Scientist: What is the target?

Colleague: The 24 kDa subunit of respiratory-chain NADH dehydrogenase from Anaerococcus, possibly just one domain. The site spans helices and loops, mixing hydrophobic and charged residues.

Scientist: The target sequence is MKIQVCAGARCTMLGSDIIYNRLSDFVEEFNNRIYKGDLDVQEIELEIEMVTCNDVCKKNKKNSPVVIVDGKIFTNAKTQVIMEYILDKAFEENFK

The starting minibinder, our first parent, is SRRRAILFMLRLFIIFIRYQAMNEFEGGGLSPATRLREAEEAEEAMEKAAAAIANGGMSVEEAAKKYEKEISSPEYRRIFRKMIRLLSKQ

This is the structural model for those sequences.
Amino acid sequence: MKIQVCAGARCTMLGSDIIYNRLSDFVEEFNNRIYKGDLDVQEIELEIEMVTCNDVCKKNKKNSPVVIVDGKIFTNAKTQVIMEYILDKAFEENFK
Amino acid sequence: SRRRAILFMLRLFIIFIRYQAMNEFEGGGLSPATRLREAEEAEEAMEKAAAAIANGGMSVEEAAKKYEKEISSPEYRRIFRKMIRLLSKQ
Repeated sequence: MKIQVCAGARCTMLGSDIIYNRLSDFVEEFNNRIYKGDLDVQEIELEIEMVTCNDVCKKNKKNSPVVIVDGKIFTNAKTQVIMEYILDKAFEENFK
Repeated sequence: SRRRAILFMLRLFIIFIRYQAMNEFEGGGLSPATRLREAEEAEEAMEKAAAAIANGGMSVEEAAKKYEKEISSPEYRRIFRKMIRLLSKQ
């Protein structure tokens, strides 16, 4: 599951660097704890990166900050919303 | 299996709660010791709920209502309700 945080100037002014740092800490915790070898579940690894500004940010300044998770675009992104989405998707991928 | 789903939900919950307890801006200005104590409280409540569903034949809704009351943090209680109901999607 790939998490992409917009590094555009407006997104950064609105806290995308803080979102990136918080999500990086969450990604580390998730990747270190999700599998202990005693469950037969599909392995899910989280990846996070900063990306250059895309058309979503340029199209409407209210969209900032932008976070993208496996192609799903979150506008006016909140760290909590992204984390809850990640947990929902991790469960869905293993039990749907 | 349903047992695997319950255990995986429990692991996801523990990951989330421990992350929240470690982050000061999510803790609402509470001391680190208070945040950790409330996190342990929430983890224990989910462990009890998971056991009640897996071994005691309790429904997800019954377990949610019974064990959410053991969680004093409003934020952790909300997360508890949200995550335990993932099992209803099975």

Colleague: The structures are models, and whether binding rises, falls or holds is computed, not measured. Mutations are always in the binder, and each design is compared with its parent, the best so far.

Scientist: In helix 1, Phe8 lies against target Ile34, Val41, Phe91, Asn94 and Phe95; in helix 4, Leu87 meets Phe91. Suppose phenylalanine 8 to leucine and leucine 87 to lysine were present. Would predicted binding be poorer?

Colleague: Yes, so the parent stays. No reliable pose emerges. A smaller side chain and a new charge may both suit this hydrophobic patch less well.

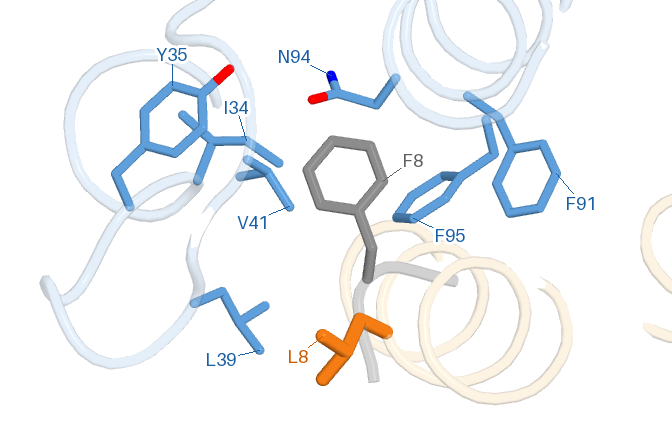
Phenylalanine 8 to leucine, overlaid on the parent's pose near target Val41, Phe91 and Phe95, with the old side chain gray, the new orange and the target blue. These views use one predicted model apiece and draw its polar contacts as dashes; a bond that most other predictions lack is treated as absent in the text.

Scientist: Phe16 contacts target Gln80, Met83, Glu84 and Leu87, while Ile79 grazes Gln80. With phenylalanine 16 to glutamine and isoleucine 79 to threonine, is the modelled complex more or less stable?

Colleague: Less stable, and its pose is uncertain, so both are dropped. Glutamine probably covers the target's methionine and leucine poorly.

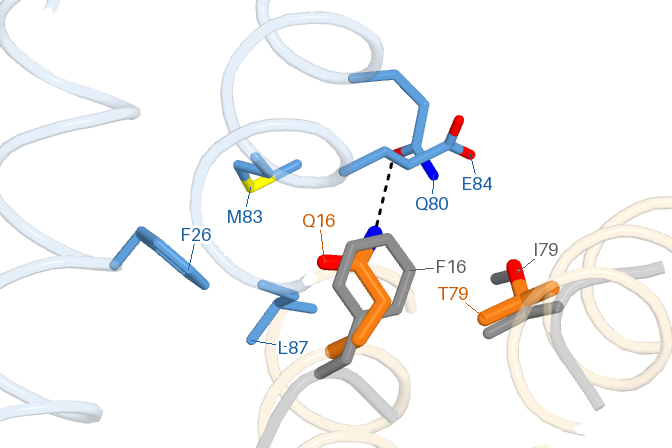
Phenylalanine 16 to glutamine and isoleucine 79 to threonine, with target Gln80, Met83 and Leu87.

Scientist: Glu75 hydrogen-bonds to target Gln80, near the like-charged Glu84. Do glutamate 75 to arginine and leucine 87 to serine, at the Phe91 contact, help or hurt?

Colleague: They hurt predicted binding and are discarded. The placement is unclear, but lost hydrophobic cover on Phe91 could outweigh any relief of repulsion.

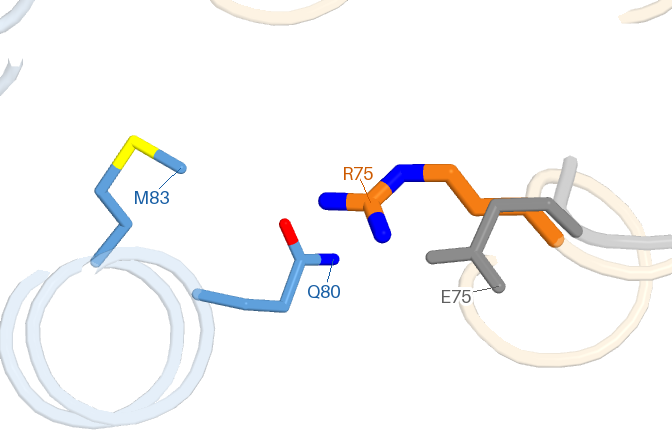
Glutamate 75 to arginine, overlaid on the parent's pose near target Gln80 and Met83.

Scientist: Ser1 brushes target Phe95, and Leu12 sits against target Phe30, Leu87 and Phe91. What is expected from serine 1 to isoleucine with leucine 12 to glutamate?

Colleague: Greatly diminished binding, without a dependable pose; neither is kept. I suspect the cost of burying a carboxylate among hydrophobic residues.

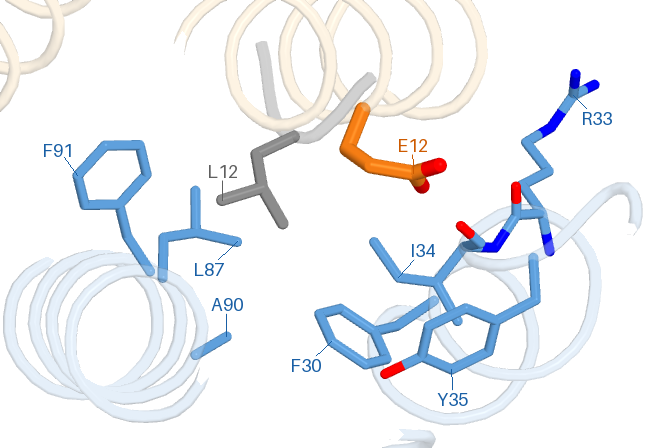
Leucine 12 to glutamate, overlaid on the parent's pose near target Phe30, Leu87 and Phe91.

Scientist: Arg4 touches target Phe95 and hydrogen-bonds to Asp40's backbone. Tyr19 bonds to target Arg22's backbone and contacts Asp25, Phe26 and Met83. Do arginine 4 to serine and tyrosine 19 to phenylalanine leave binding unchanged?

Colleague: No, predicted binding goes up, making this the parent. Both hydrogen bonds disappear, as does binder Ile15's contact with Phe30, while both positions keep their packing. The ring may matter more than its hydroxyl, but the contacts don't explain the gain.

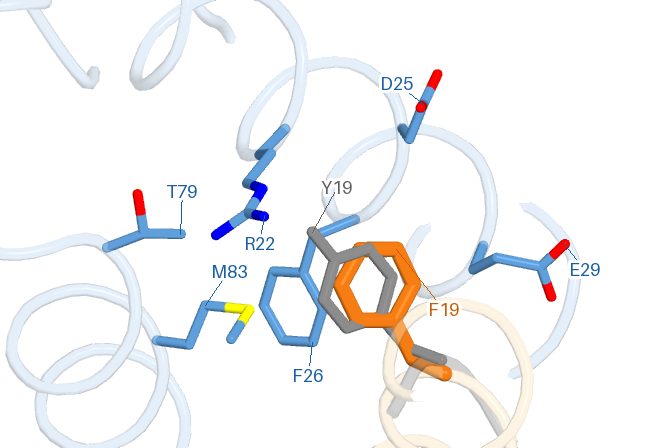
Tyrosine 19 to phenylalanine, with target Arg22, Asp25, Phe26 and Met83.

Scientist: Leu7 rests on target Leu39. Suppose leucine 7 to asparagine were present. Would the binder be poorer?

Colleague: No, it is predicted to be about as good, and the parent stands. Asn7 has no lasting contact, and binder Glu26 loses its salt bridge to target Arg22. Both interactions seem dispensable.

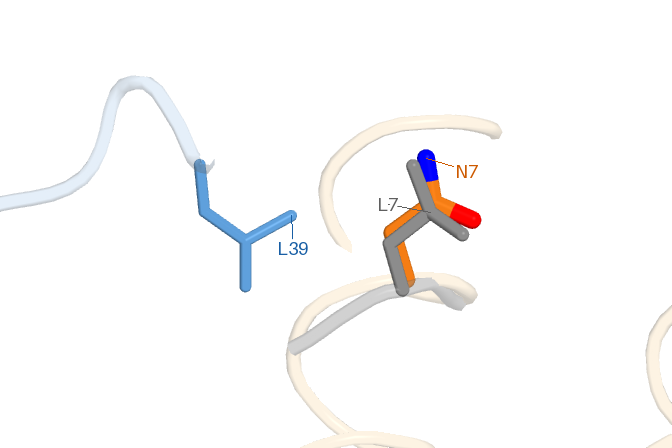
Leucine 7 to asparagine, with target Leu39.

Scientist: Glu75 and Lys82 now only skim target Gln80 and Glu84, respectively. If glutamate 75 to glutamine and lysine 82 to threonine went in, would the complex be more or less stable?

Colleague: Much less stable in the prediction, with no settled pose, so we keep neither. Such light contacts hardly explain that, though removing a positive charge near Glu84 may contribute.

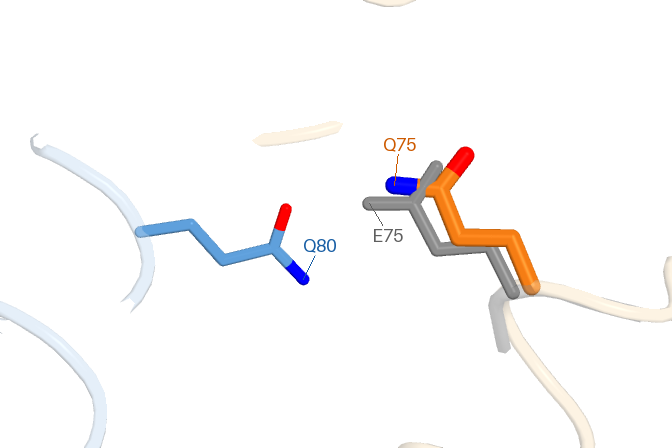
Glutamate 75 to glutamine, with target Gln80.

Scientist: Phe19 contacts target Asp25, Phe26 and Met83; Leu86 contacts target Asp88 and Phe91. Do phenylalanine 19 to tyrosine and leucine 86 to lysine help or hurt?

Colleague: Neither, by prediction, so the parent remains. Tyr19 regains its bond to Arg22, Lys86 keeps the packing and adds a salt bridge with Asp88, and binder Gln90 engages target Phe95. The new polar bonds may only repay the cost of shedding water.

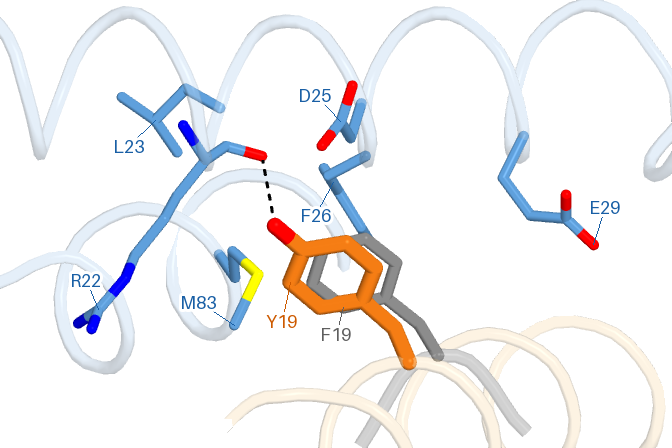
Phenylalanine 19 to tyrosine, with target Arg22, Asp25, Phe26 and Met83.

Scientist: Ala5 nestles against target Phe91 and Phe95, and Leu7 against Leu39. What is the expected outcome of alanine 5 to isoleucine with leucine 7 to phenylalanine?

Colleague: Probably much weaker binding, so both are rejected. The pose is unresolved; branched isoleucine may crowd the rings where alanine fits.

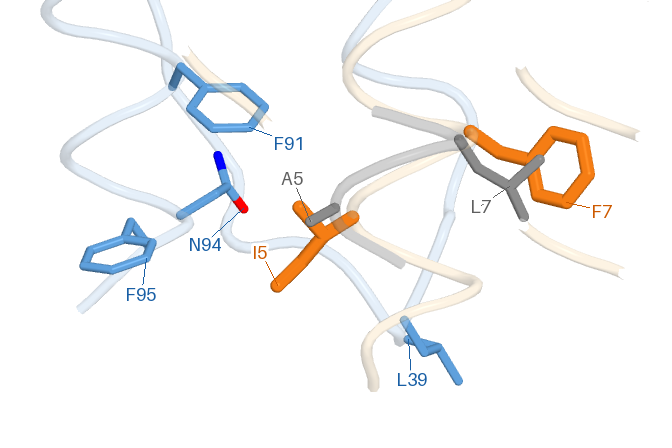
Alanine 5 to isoleucine and leucine 7 to phenylalanine, with target Leu39, Phe91 and Phe95.

Scientist: Phe19 still meets target Asp25, Phe26 and Met83, and Lys82 grazes Glu84. Do phenylalanine 19 to leucine and lysine 82 to leucine leave binding unchanged?

Colleague: No, predicted binding falls sharply, with no trustworthy pose, and neither carries forward. Losing the ring, the charge or both could be responsible.

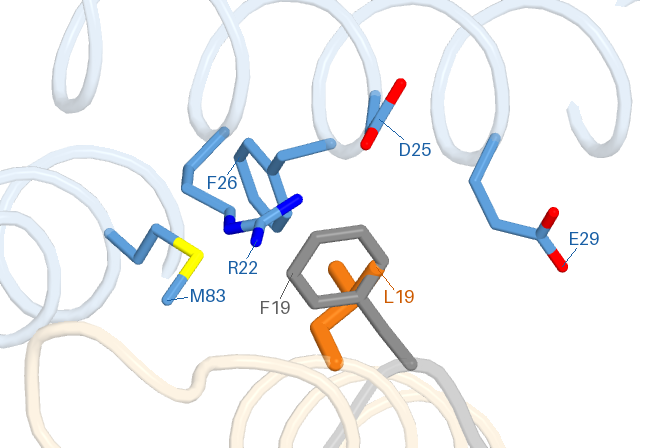
Phenylalanine 19 to leucine, with target Asp25, Phe26 and Met83.

Scientist: Ser4 touches target Phe95, while Phe8 sits among target Ile34, Leu39, Val41, Ala90, Phe91, Asn94 and Phe95. Suppose serine 4 to methionine and phenylalanine 8 to methionine were present. Would binding be poorer?

Colleague: Yes, far poorer as modelled, so the parent holds. The placement is doubtful. Flexible methionine may fill that pocket less well than a rigid ring.

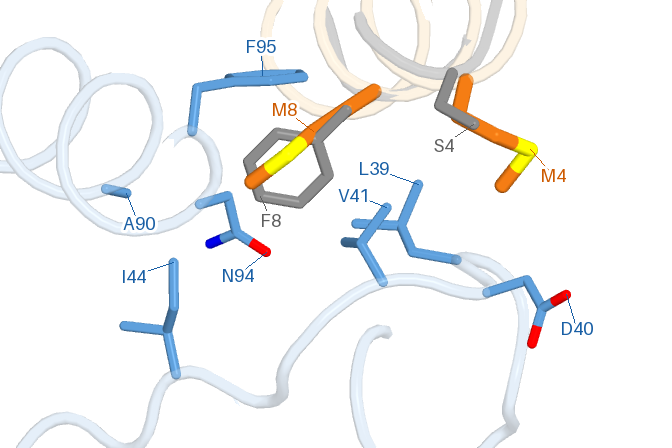
Serine 4 to methionine and phenylalanine 8 to methionine, with target Val41, Ala90 and Phe95.

Scientist: Phe16 contacts target Met83, Glu84 and Leu87, and Gln20 hydrogen-bonds to Gln80. With phenylalanine 16 to leucine and glutamine 20 to methionine, is the complex more or less stable?

Colleague: More stable by prediction, giving a new parent. Leu16 keeps Met83 and Leu87, and Met20 lies against Gln80, although binder Leu12 loses Phe30 and binder Glu26 loses Arg22. Flexible nonpolar packing may suit this stretch, but neither mutation can be credited alone.

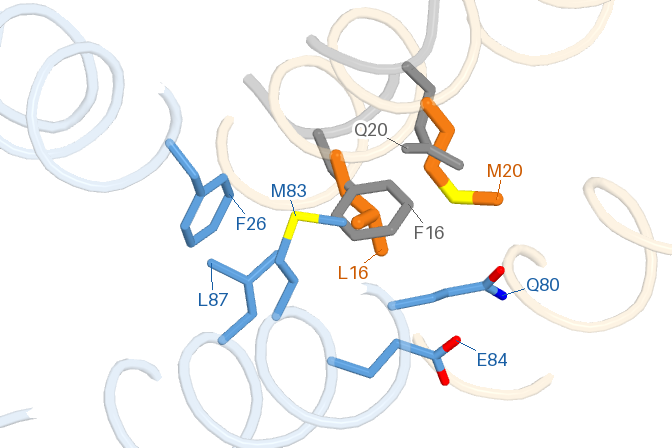
Phenylalanine 16 to leucine and glutamine 20 to methionine, with target Gln80, Met83 and Leu87.

Scientist: Arg78 forms a salt bridge with target Glu84, and Leu86 touches Phe91. Do arginine 78 to isoleucine and leucine 86 to phenylalanine help or hurt?

Colleague: They hurt predicted binding badly and are dropped. Phe86 reaches target Leu87, Asp88 and Phe91, and binder Lys89 pairs with Asp88. But Ile78 makes no stable contact, and binder Leu7, Glu75 and Lys82 lose interactions. Extra packing apparently cannot replace the lost polar contacts.

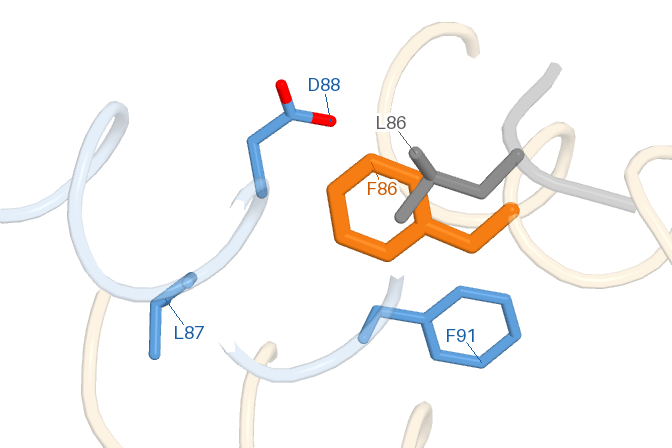
Leucine 86 to phenylalanine, with target Leu87, Asp88 and Phe91.

Scientist: Lys82 now bridges target Glu84 and Asp88. What is expected from lysine 82 to arginine?

Colleague: Probably improved binding, and it becomes the parent. Arg82 keeps both salt bridges and packs against Glu84; binder Leu86 gains Asp88, while Phe8 loses Ala90. Arginine's broad charged group plausibly spans the acids better.

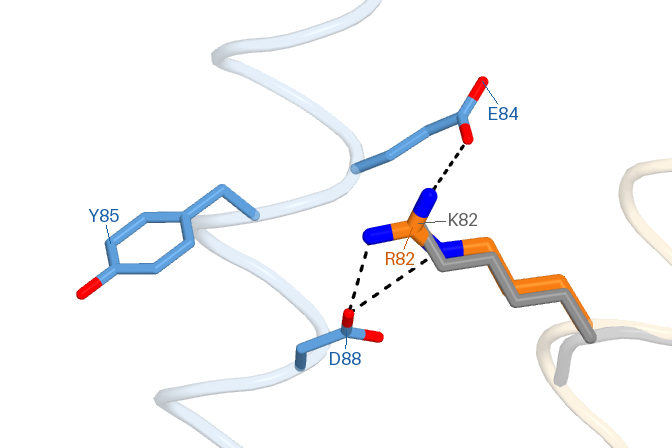
Lysine 82 to arginine, with target Glu84 and Asp88.

Scientist: Ser4 touches target Phe95, and Leu12 contacts target Phe30, Ile34, Leu87 and Phe91. Do serine 4 to arginine and leucine 12 to alanine leave binding unchanged?

Colleague: No, computed binding rises, and both are kept. Arg4 regains its backbone bond to Asp40 and adds a salt bridge there, while binder Arg11 bonds to Asp38's backbone. Ala12 retains only Leu87, Leu7 leaves Leu39, and Phe8 trades Ile34 and Leu39 for Phe30 and Ala90. Alanine may let that ring resettle. Since an earlier gain removed Arg4, its value may depend on context.

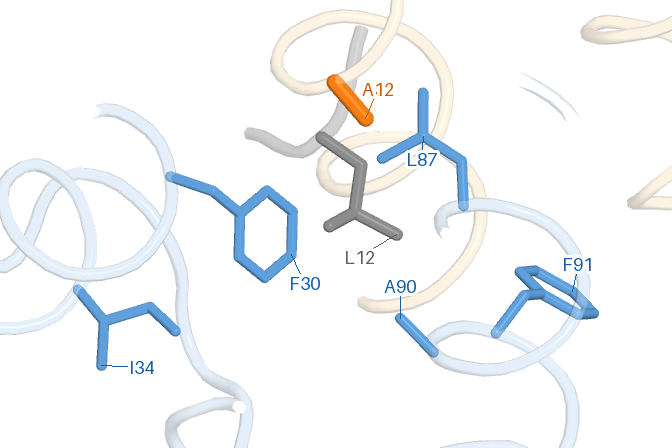
Leucine 12 to alanine, with target Phe30, Leu87 and Phe91.

Scientist: Leu16 lies against target Phe26, Met83 and Leu87. Suppose leucine 16 to aspartate were present. Would predicted binding be poorer?

Colleague: Yes, far poorer, with no credible pose, so leucine stays. Aspartate probably buries a charge in a hydrophobic patch, close to the target's acidic Glu84.

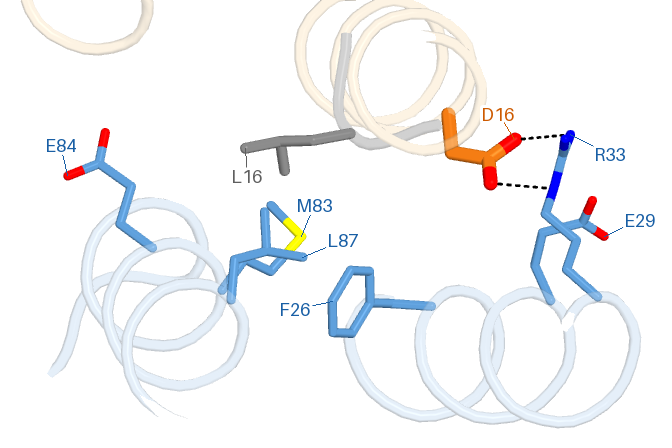
Leucine 16 to aspartate, with target Phe26, Met83, Glu84 and Leu87.

Scientist: Leu7 now lacks a consistent contact, and Glu75 sits near target Glu84. With leucine 7 to glutamate and glutamate 75 to threonine, is the complex more or less stable?

Colleague: More stable as modelled, so both stay. Glu7 grazes target Leu39, and Thr75 has no lasting partner. Binder Asn23 and Phe25 engage target Arg22, with Phe25 also reaching Thr79, while Arg11 loses its Asp38 bond and Ile15 loses Leu39. Less repulsion may help, though arginine and glutamine at 75, alongside other mutations, did not bring gains.

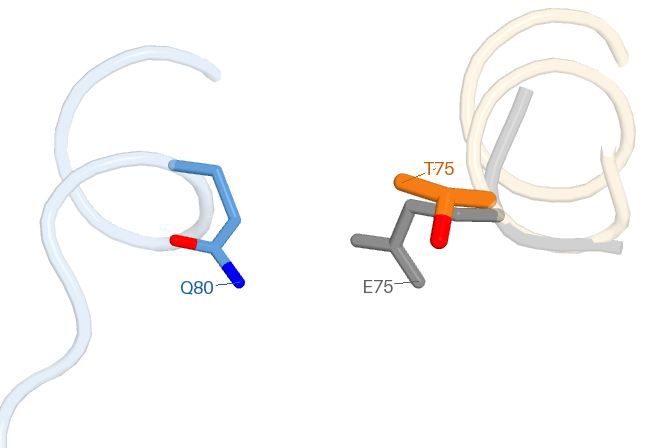
Glutamate 75 to threonine, with target Gln80.

Scientist: Which design is best overall?

Colleague: That last one, predicted to bind far better than the start, with a confidently modelled interface: SRRRAIEFMLRAFIILIRFMAMNEFEGGGLSPATRLREAEEAEEAMEKAAAAIANGGMSVEEAAKKYEKEISSPTYRRIFRRMIRLLSKQ

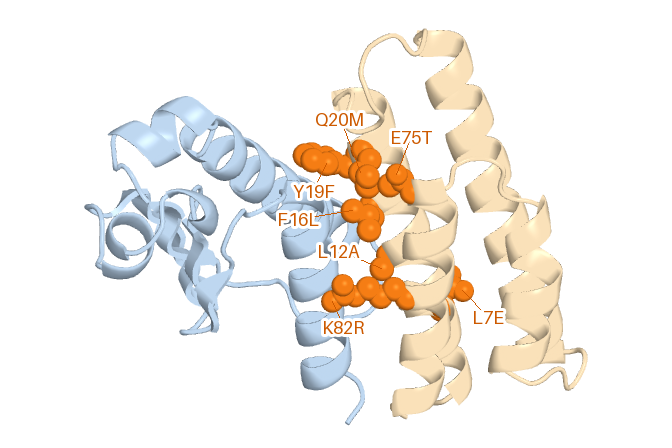
The final complex, with the target pale blue, the binder pale orange and side chains differing from the start as orange spheres.

Scientist: What does this target want from a binder?

Colleague: The predictions favor a nonpolar face on helix 1: Phe8 among target Phe30, Val41, Phe91 and Phe95, small alanines at 5 and 12, Leu16 and an aromatic residue at 19 against Phe26 and Met83, and Met20 on Gln80. They favor positive charges around it, with Arg78 and Arg82 facing target Glu84 and Asp88, and Arg4 at Asp40. Position 7 tolerates polar residues.

They disfavor acids at 12 or 16, bulk at 5, replacing Phe8, polar residues at binder position 87, and removing the positive charge at 78 or 82. Most of this rests on paired mutations; the clearest single-mutation evidence favors arginine at 82 and argues against aspartate at 16.